# A nanobody against a helical patch on an antitoxin domain

The surface our binder covers is built from helices, with phenylalanine and leucine side chains lying alongside a histidine and glutamines. It belongs to an antitoxin Xre/MbcA/ParS-like toxin-binding domain-containing protein from Terriglobia.

Here is the target: MATTPSNREFETIPPGRFITLSVRAGEVFANHQKALGWLQTPNPSLSGRTPLEATATEEGFQEADEVLTRIEFGVLG

And here is the starting nanobody: QVQLVESGGGLVQPGRSLRLSCAASGYTLGILLMAWYRQAPGKQRELVASIWINGSTDYADSVKGRFTISRDNGKNTVYLQMNSLKPEDTAVYYCNVNDTDYWGQGTQVTVSS

In silico complex, binder last:
């Protein structure tokens, strides 16, 4: 009998990808509130997902990381 | 349920130290930014210090060199070590997580002779 836990905290934020992207965002923006804003804002380059939501999958993480790279080097993503 | 519990405030003489703590729970998106704000009577709440998930910190000019923010990610707890306290540091201190509008009760710090 499979009983799924109803605690969304365990299903929505994979620790490794989430932490990696968040640390990179902090470095790229060099401002905590700008980084936080980007991480939590729906992004057209991510099909309307926030960068944090994108980290739920490896593919989404890679897409978000590429957007961040474009921002870092002055290319709008 | 989101909860923020501040502690460690008190009445101290100028030049002394206090250490504040704040435990956070109930955040589903993770705790990226933890911060301390303070509010003196009749004044706006102002940022004192903030700390990112990787330990990177930022401080208000008025407290640089005297205050140190730190965090324990395993406990979702943020600390503020306040050294060389001055009367102008007197305020209610609040912690904040992820720049939300949710605020706890705060902890009173009073620096007086």
């Amino acid at each position: 009998m499979a009983t799924t836990p109803s605690n969304r905290e365990f299903e929505t934020i994979p620790p490794g990808r989430f932490i990696t992207l968040s640390v990179r965002a902090g470095e790229v923006f060099a401002n905590h509130q700008k980084a936080l804003g980007w991480l939590q804002t729906p992004n057209p380059s991510l099909s309307g997902r926030t960068p944090l939501e994108a980290t739920a999958t490896e593919e989404g993480f890679q897409e978000a990381d590429e957007v961040l790279t474009r921002i870092e080097f002055g290319v709008l993503g | 349920q989101v909860q923020l519990v501040e502690s460690g405030g008190g009445l101290v003489q100028p030049g002394r130290s206090l250490r504040l703590s704040c435990a956070a729970s109930g955040y589903t998106l993770g705790i990226l930014l933890m911060a301390w704000y303070r509010q003196a009577p009749g004044k706006q709440r102002e940022l004192v210090a903030s700390i990112w998930i990787n330990g990177s910190t930022d401080y208000a000019d008025s407290v640089k060199g005297r205050f140190t923010i730190s965090r324990d990610n395993g406990k979702n707890t943020v600390y503020l070590q306040m050294n060389s306290l001055k009367p102008e540091d007197t305020a209610v201190y609040y912690c904040n997580v992820n720049d939300t509008d949710y605020w706890g009760q705060g902890t009173q710090v009073t620096v007086s002779s």

Every structure and outcome we discuss is computed, and none rests on a binding measurement. Numbering runs sequentially along each chain and follows no antibody scheme.

At the start, the binder's CDR1 lays Leu32 against target Phe18, Leu36, Leu39 and Leu52, and Leu33 against target His32 and Leu36. In CDR2, Trp52 hydrogen bonds to the backbone of target Ser22 and lies against Ser22, Gly26, His32, Ala35, Leu36 and Leu39. Binder Ile53 meets target Phe18, Asn54 meets Val23, and Asn98 in CDR3 meets Leu36.

Each trial makes substitutions in the best design so far, the incumbent, and is compared with it.

## Trial 1: N54G

With N54G, predicted binding is improved. The asparagine in CDR2 rests on target Val23, whereas glycine only grazes it, and binder Ser56 gains a hydrogen bond to target His32. Perhaps removing a polar side chain from a nonpolar neighbor lets the loop settle. Gly54 is carried forward.

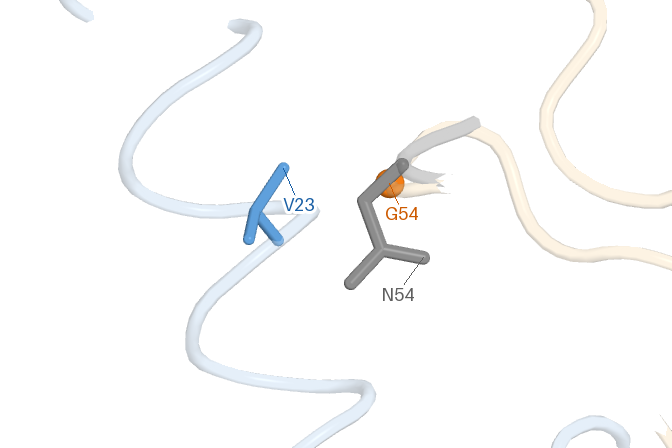
N54G beside target Val23, with the old side chain gray, the new one orange and target residues blue. Each close-up shows one of several predicted models, with close polar atoms joined by dashes; only those that persist from model to model count as bonds in the text.

## Trial 2: S50E

S50E is predicted to stabilize the complex. Serine at this CDR2 position already hydrogen bonds to target His32. Glutamate keeps that bond and also lies against the histidine, so its extra length probably helps. Glu50 joins the incumbent.

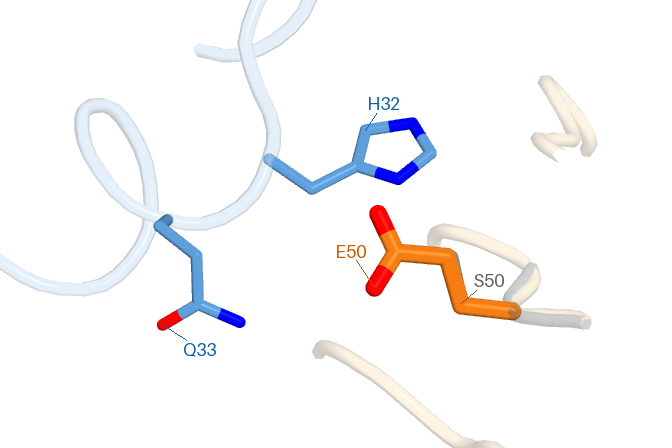
S50E near target His32 and Gln33, with the old binder overlaid on the new pose.

## Trial 3: N98I

The N98I variant is predicted to bind far worse. Binder Asn98 rests on target Leu36, which might seem to suit isoleucine, yet the variant has no reliable pose. The branched side chain may fit poorly, but the contacts cannot tell us.

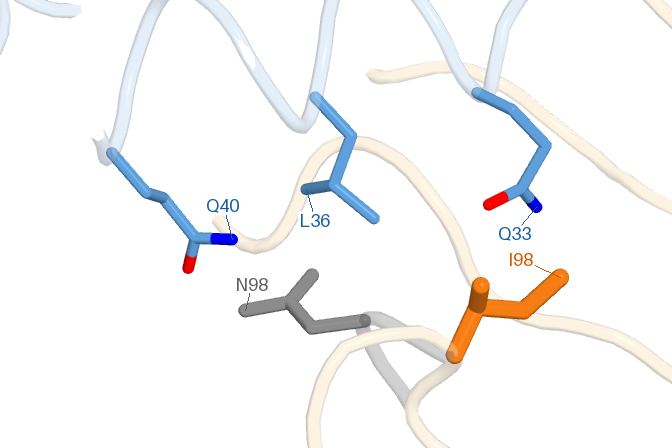
N98I overlaid on the earlier pose, near target Gln33, Leu36 and Gln40.

## Trial 4: I53P, G54R and D99E

Together, I53P, G54R and D99E greatly reduce predicted binding. In the incumbent, Ile53 touches target Phe18 and Ser22, Gly54 skims Val23, and Asp99 in CDR3 lies against Gln33. No convincing complex emerges. Proline could distort CDR2 and arginine could crowd it, but we cannot separate the three changes.

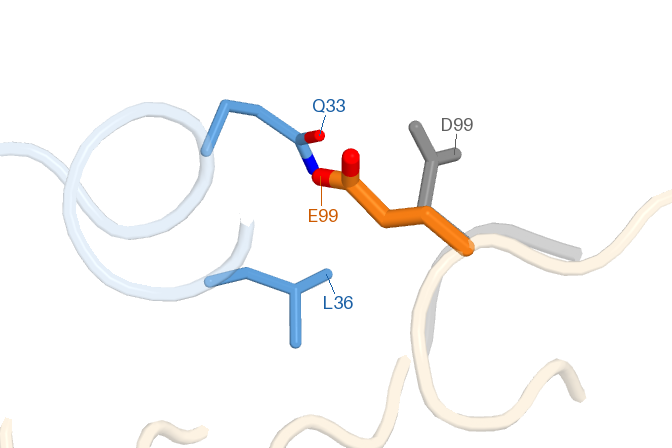
D99E overlaid on the earlier pose, near target Gln33 and Leu36.

## Trial 5: I53V

I53V is predicted to destabilize the complex. Binder Ile53 leans on target Phe18 and Ser22, while valine merely brushes Ser22 and Val23. One carbon shorter, it seems unable to reach the aromatic ring. Isoleucine stays.

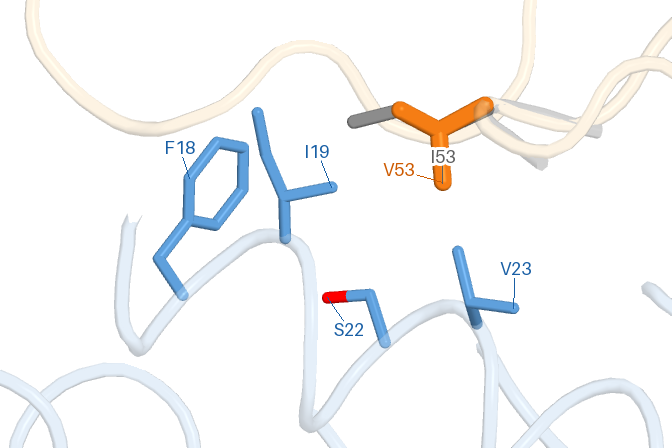
I53V among target Phe18, Ile19, Ser22 and Val23.

## Trial 6: S56F

For S56F, predicted binding is sharply reduced. Ser56 in CDR2 hydrogen bonds to target His32, and with phenylalanine the binder's placement becomes uncertain. The ring cannot replace the hydroxyl's bond and may be too bulky.

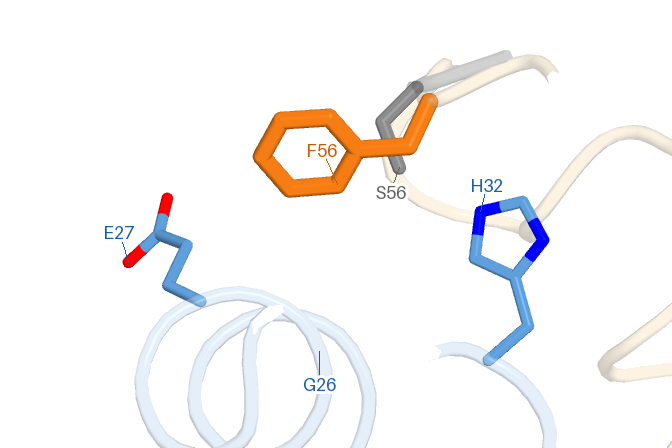
S56F near target Gly26, Glu27 and His32.

## Trial 7: W52M

W52M is predicted to destabilize the complex severely. Binder Trp52 spans the target from Ser22 and Gly26 to Leu36 and Leu39, and bonds to the Ser22 backbone. Methionine yields no dependable pose. It is hydrophobic too, but lacks the broad ring and its NH donor, which plausibly explains the loss.

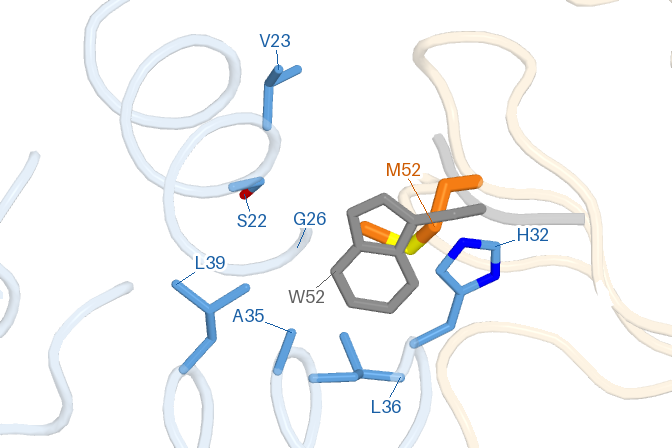
W52M among target Ser22, Gly26, His32, Ala35, Leu36 and Leu39.

## Trial 8: D58Y

With D58Y, the binder is predicted to bind worse. At this CDR2 position, aspartate and tyrosine both just graze target His32, so the contacts leave the result unexplained. Losing a negative charge near the histidine is one possibility.

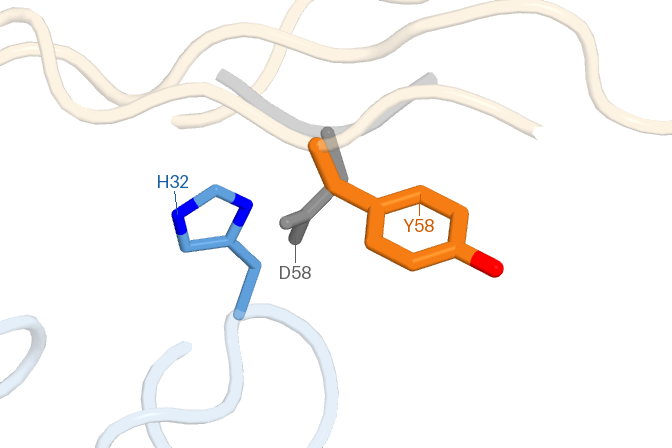
D58Y beside target His32.

## Trial 9: E50S and W52F

Predicted binding is much reduced by E50S with W52F. Binder Ser50 still bonds to target His32 but no longer lies against it. Phe52 keeps target His32, Ala35, Leu36 and Leu39 while losing Gly26 and Ser22, including the backbone bond. The pose shifts, and binder Leu32 picks up target Leu52. Trial 2 suggests that serine accounts for some of the loss, and the smaller ring probably adds to it.

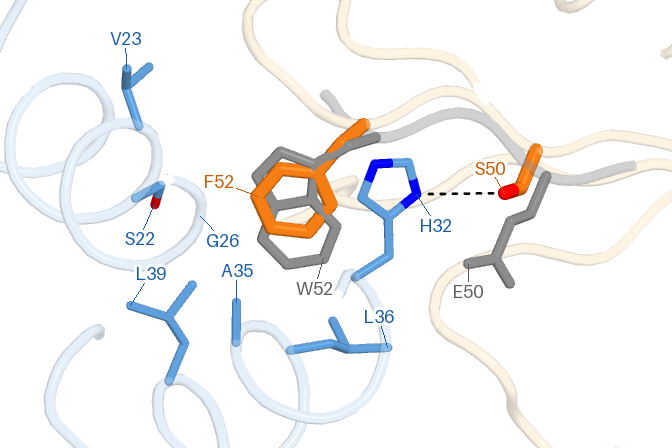
W52F and E50S, with target Ser22, Gly26, His32, Ala35, Leu36 and Leu39.

## Trial 10: L29I, L32S and D58Q

The combination of L29I, L32S and D58Q is predicted to bind far worse. Binder Leu29 and Asp58 only skim target Leu52 and His32, respectively, whereas Leu32 sits against Phe18, Leu36 and Leu39. The variant finds no clear pose. Putting serine against that oily cluster is a likely cause, though it is not tested alone.

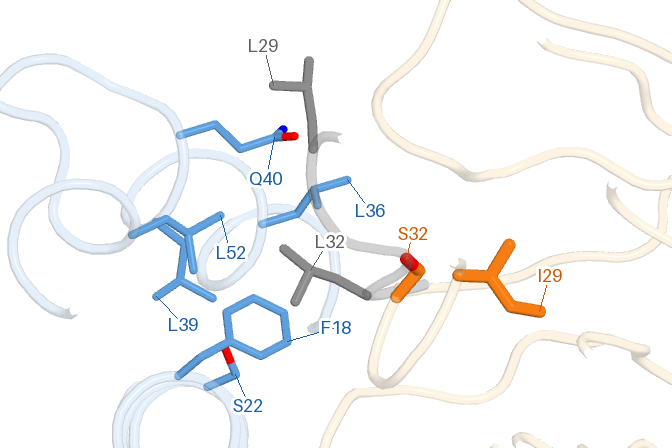
L32S and L29I overlaid on the earlier pose, near target Phe18, Leu36, Leu39 and Leu52.

## Trial 11: L32I

L32I reduces predicted binding. Isoleucine in CDR1 keeps leucine's contacts with target Phe18, Leu36 and Leu39 and even adds Leu52. Those contacts do not account for the loss, though branching nearer the backbone may strain the fit. Leucine stays.

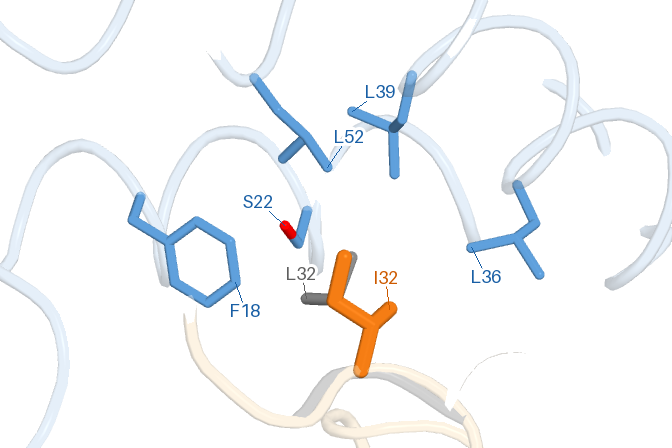
L32I near target Phe18, Leu36, Leu39 and Leu52, with the old binder overlaid on the new pose.

## Trial 12: E50N and D58E

E50N with D58E is predicted to stabilize the complex. Binder Asn50 keeps the hydrogen bond to target His32 but gives up glutamate's packing. Meanwhile Glu58, longer than the aspartate that grazed His32, lies against the histidine and bonds to its backbone. The two positions appear to share the work, and both substitutions are carried forward.

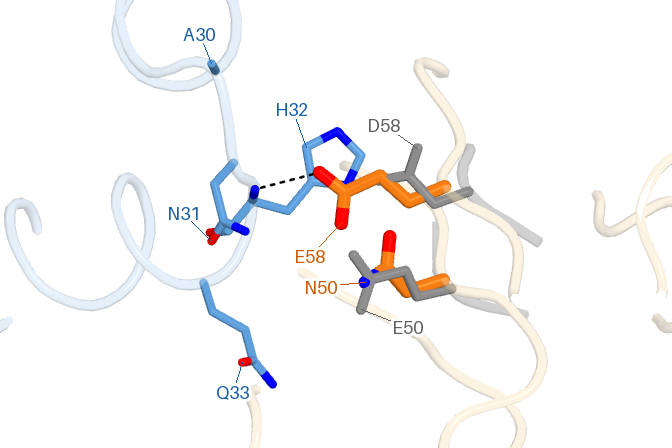
E50N and D58E near target Ala30, Asn31, His32 and Gln33.

## Trial 13: T57M, E58R and D99N

With T57M, E58R and D99N, predicted binding is greatly reduced. Binder Thr57 only brushes target His32, and Asp99 brushes Gln33 and Leu36, while Glu58 holds the His32 backbone. No trustworthy pose remains. Reversing the charge at 58 may be responsible, but its effect is not isolated.

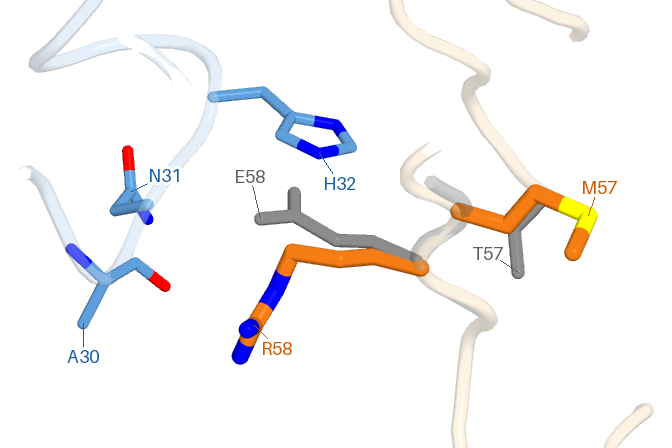
E58R and T57M overlaid on the earlier pose, near target Ala30, Asn31 and His32.

## Trial 14: N50E

The N50E variant is predicted to bind worse. Glu50 keeps asparagine's bond to target His32 and adds packing, and binder Ile53 regains target Phe18. However, Glu58 loses both its bond and its packing at His32, and Trp52 loses packing on Ser22. The two glutamates may compete for the histidine in this setting. Asn50 stays.

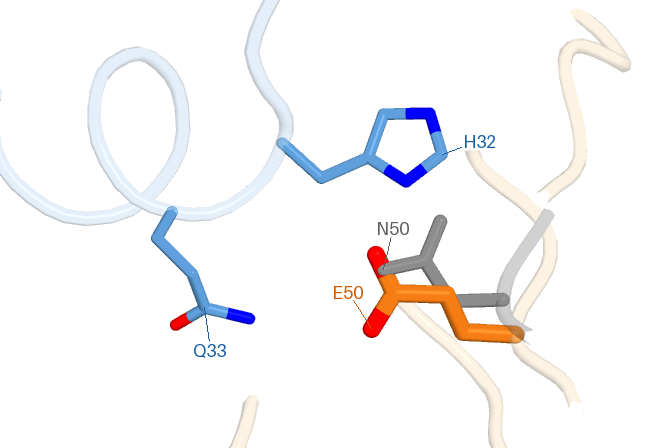
N50E near target His32 and Gln33.

## Trial 15: L32A, L33W and N98Q

L32A, L33W and N98Q together are predicted to destabilize the complex greatly. All three original binder residues touch target Leu36, with Leu32 also on Phe18 and Leu33 on His32. The variant cannot be placed with confidence. Shrinking one side chain and enlarging two may spoil the fit around Leu36.

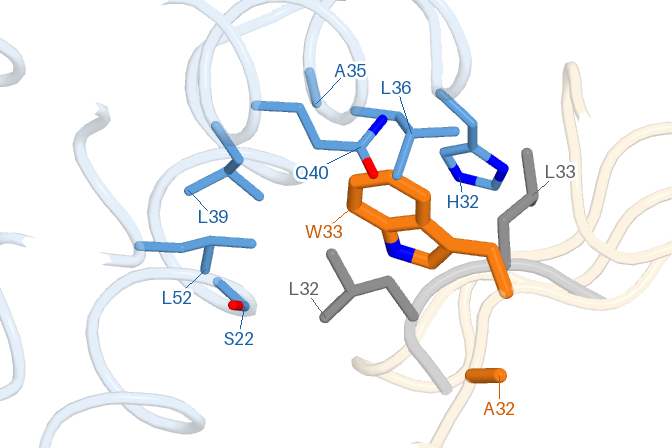
L33W and L32A overlaid on the earlier pose, near target His32, Leu36 and Leu39.

## Trial 16: D99T

D99T leaves predicted binding essentially unchanged. Binder Asp99 skims target Gln33 and Leu36, while threonine sits against Gln33 and hydrogen bonds to it. The new bond brings no clear gain, perhaps because it only replaces one with water. The incumbent keeps aspartate.

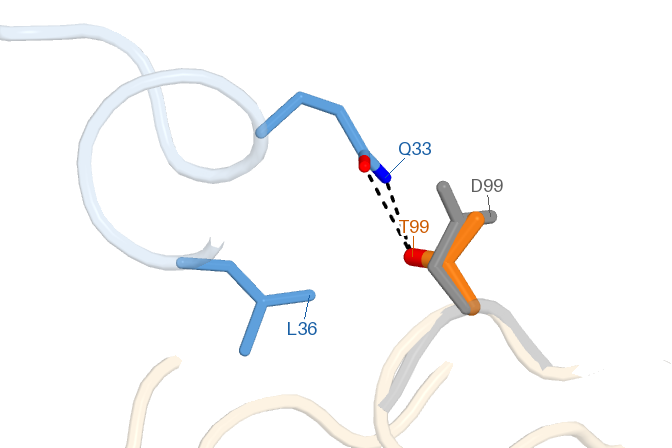
D99T near target Gln33 and Leu36, with the old binder overlaid on the new pose.

## Trial 17: L29G, N50E and D99T

Under L29G, N50E and D99T, predicted binding is improved. Leu29 in CDR1 has no steady contact, and glycine just brushes target Leu52. Glu50 bonds to and rests on target His32, and Thr99 does the same at Gln33. In exchange, binder Leu33 loses target Leu36, Trp52 loses packing on Ser22, and Glu58 loses its backbone bond.

Recall that N50E alone is unfavorable in this background and D99T alone is neutral. Glycine may free the loop, or the substitutions may cooperate, but L29G is never tested alone. All three are carried forward.

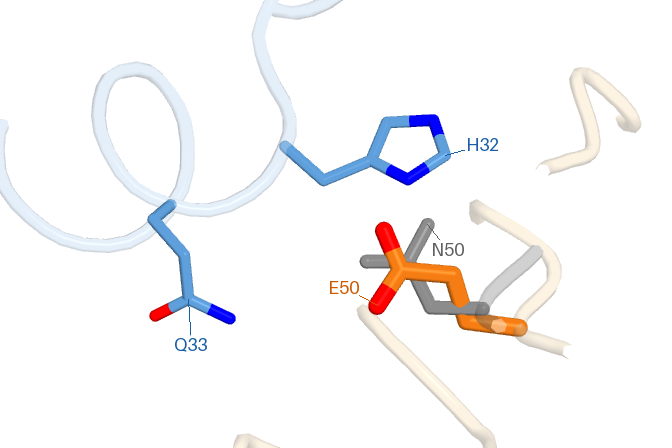
N50E near target His32 and Gln33.

## Trial 18: S56F and T99K

The variant with S56F and T99K is predicted to bind much worse. It replaces the binder hydroxyls that bond to target His32 and Gln33, and no reliable pose results. S56F alone produces a similar loss in trial 6, so we learn little about lysine.

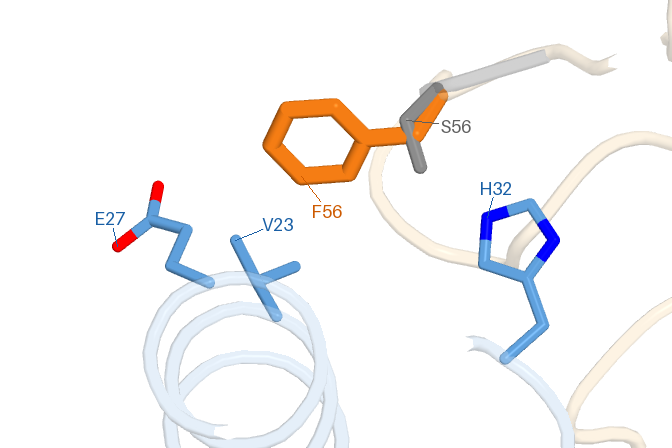
S56F overlaid on the earlier pose, near target Val23, Glu27 and His32.

## Trial 19: W52N and E58H

W52N with E58H is predicted to destabilize the complex severely. Binder Glu58 by now only grazes target His32, while Trp52 still bonds to the Ser22 backbone and covers Gly26, His32, Ala35, Leu36 and Leu39. The variant's placement is unresolved. Losing the large ring is the likelier cause, in line with trial 7, although histidine may contribute.

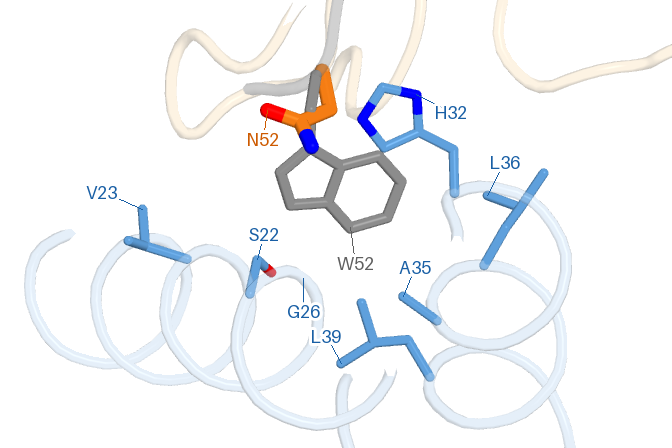
W52N overlaid on the earlier pose, among target Ser22, Gly26, His32, Ala35, Leu36 and Leu39.

## The resulting design

The best design overall comes from trial 17 and differs from the start by L29G, S50E, N54G, D58E and D99T. It is predicted to bind far better than the starting nanobody, with a confidently modelled interface.

Its sequence is: QVQLVESGGGLVQPGRSLRLSCAASGYTGGILLMAWYRQAPGKQRELVAEIWIGGSTEYADSVKGRFTISRDNGKNTVYLQMNSLKPEDTAVYYCNVNTTDYWGQGTQVTVSS

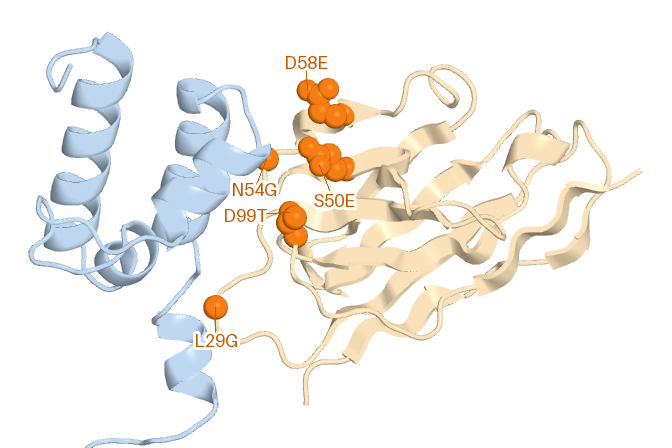
The whole final complex, with the target pale blue, the binder pale orange and side chains that differ from the start as orange spheres.

## What this target wants

The predictions favor a closely fitted hydrophobic center. Binder position 52 calls for tryptophan, which covers the surface from target Gly26 to Leu39 and bonds to the Ser22 backbone. Leucine at 32 and isoleucine at 53 suit the patch around target Phe18, where even close relatives fare worse.

Around target His32, the predictions favor polar partners: serine at binder position 56, glutamate or asparagine at 50 depending on the other substitutions, and glutamate at 58 in the combinations tried. Binder Leu33 also rests on the histidine. In CDR3, Asn98 meets target Leu36, and Thr99 bonds to Gln33, though it brings no predicted gain alone. Glycine is favored at 54 and accepted at 29.

They argue against smaller residues at 52, valine at 53, isoleucine at 32 or 98, phenylalanine at 56 and tyrosine at 58. Above all, they favor judging each side chain with its neighbors, since an added contact need not improve predicted binding.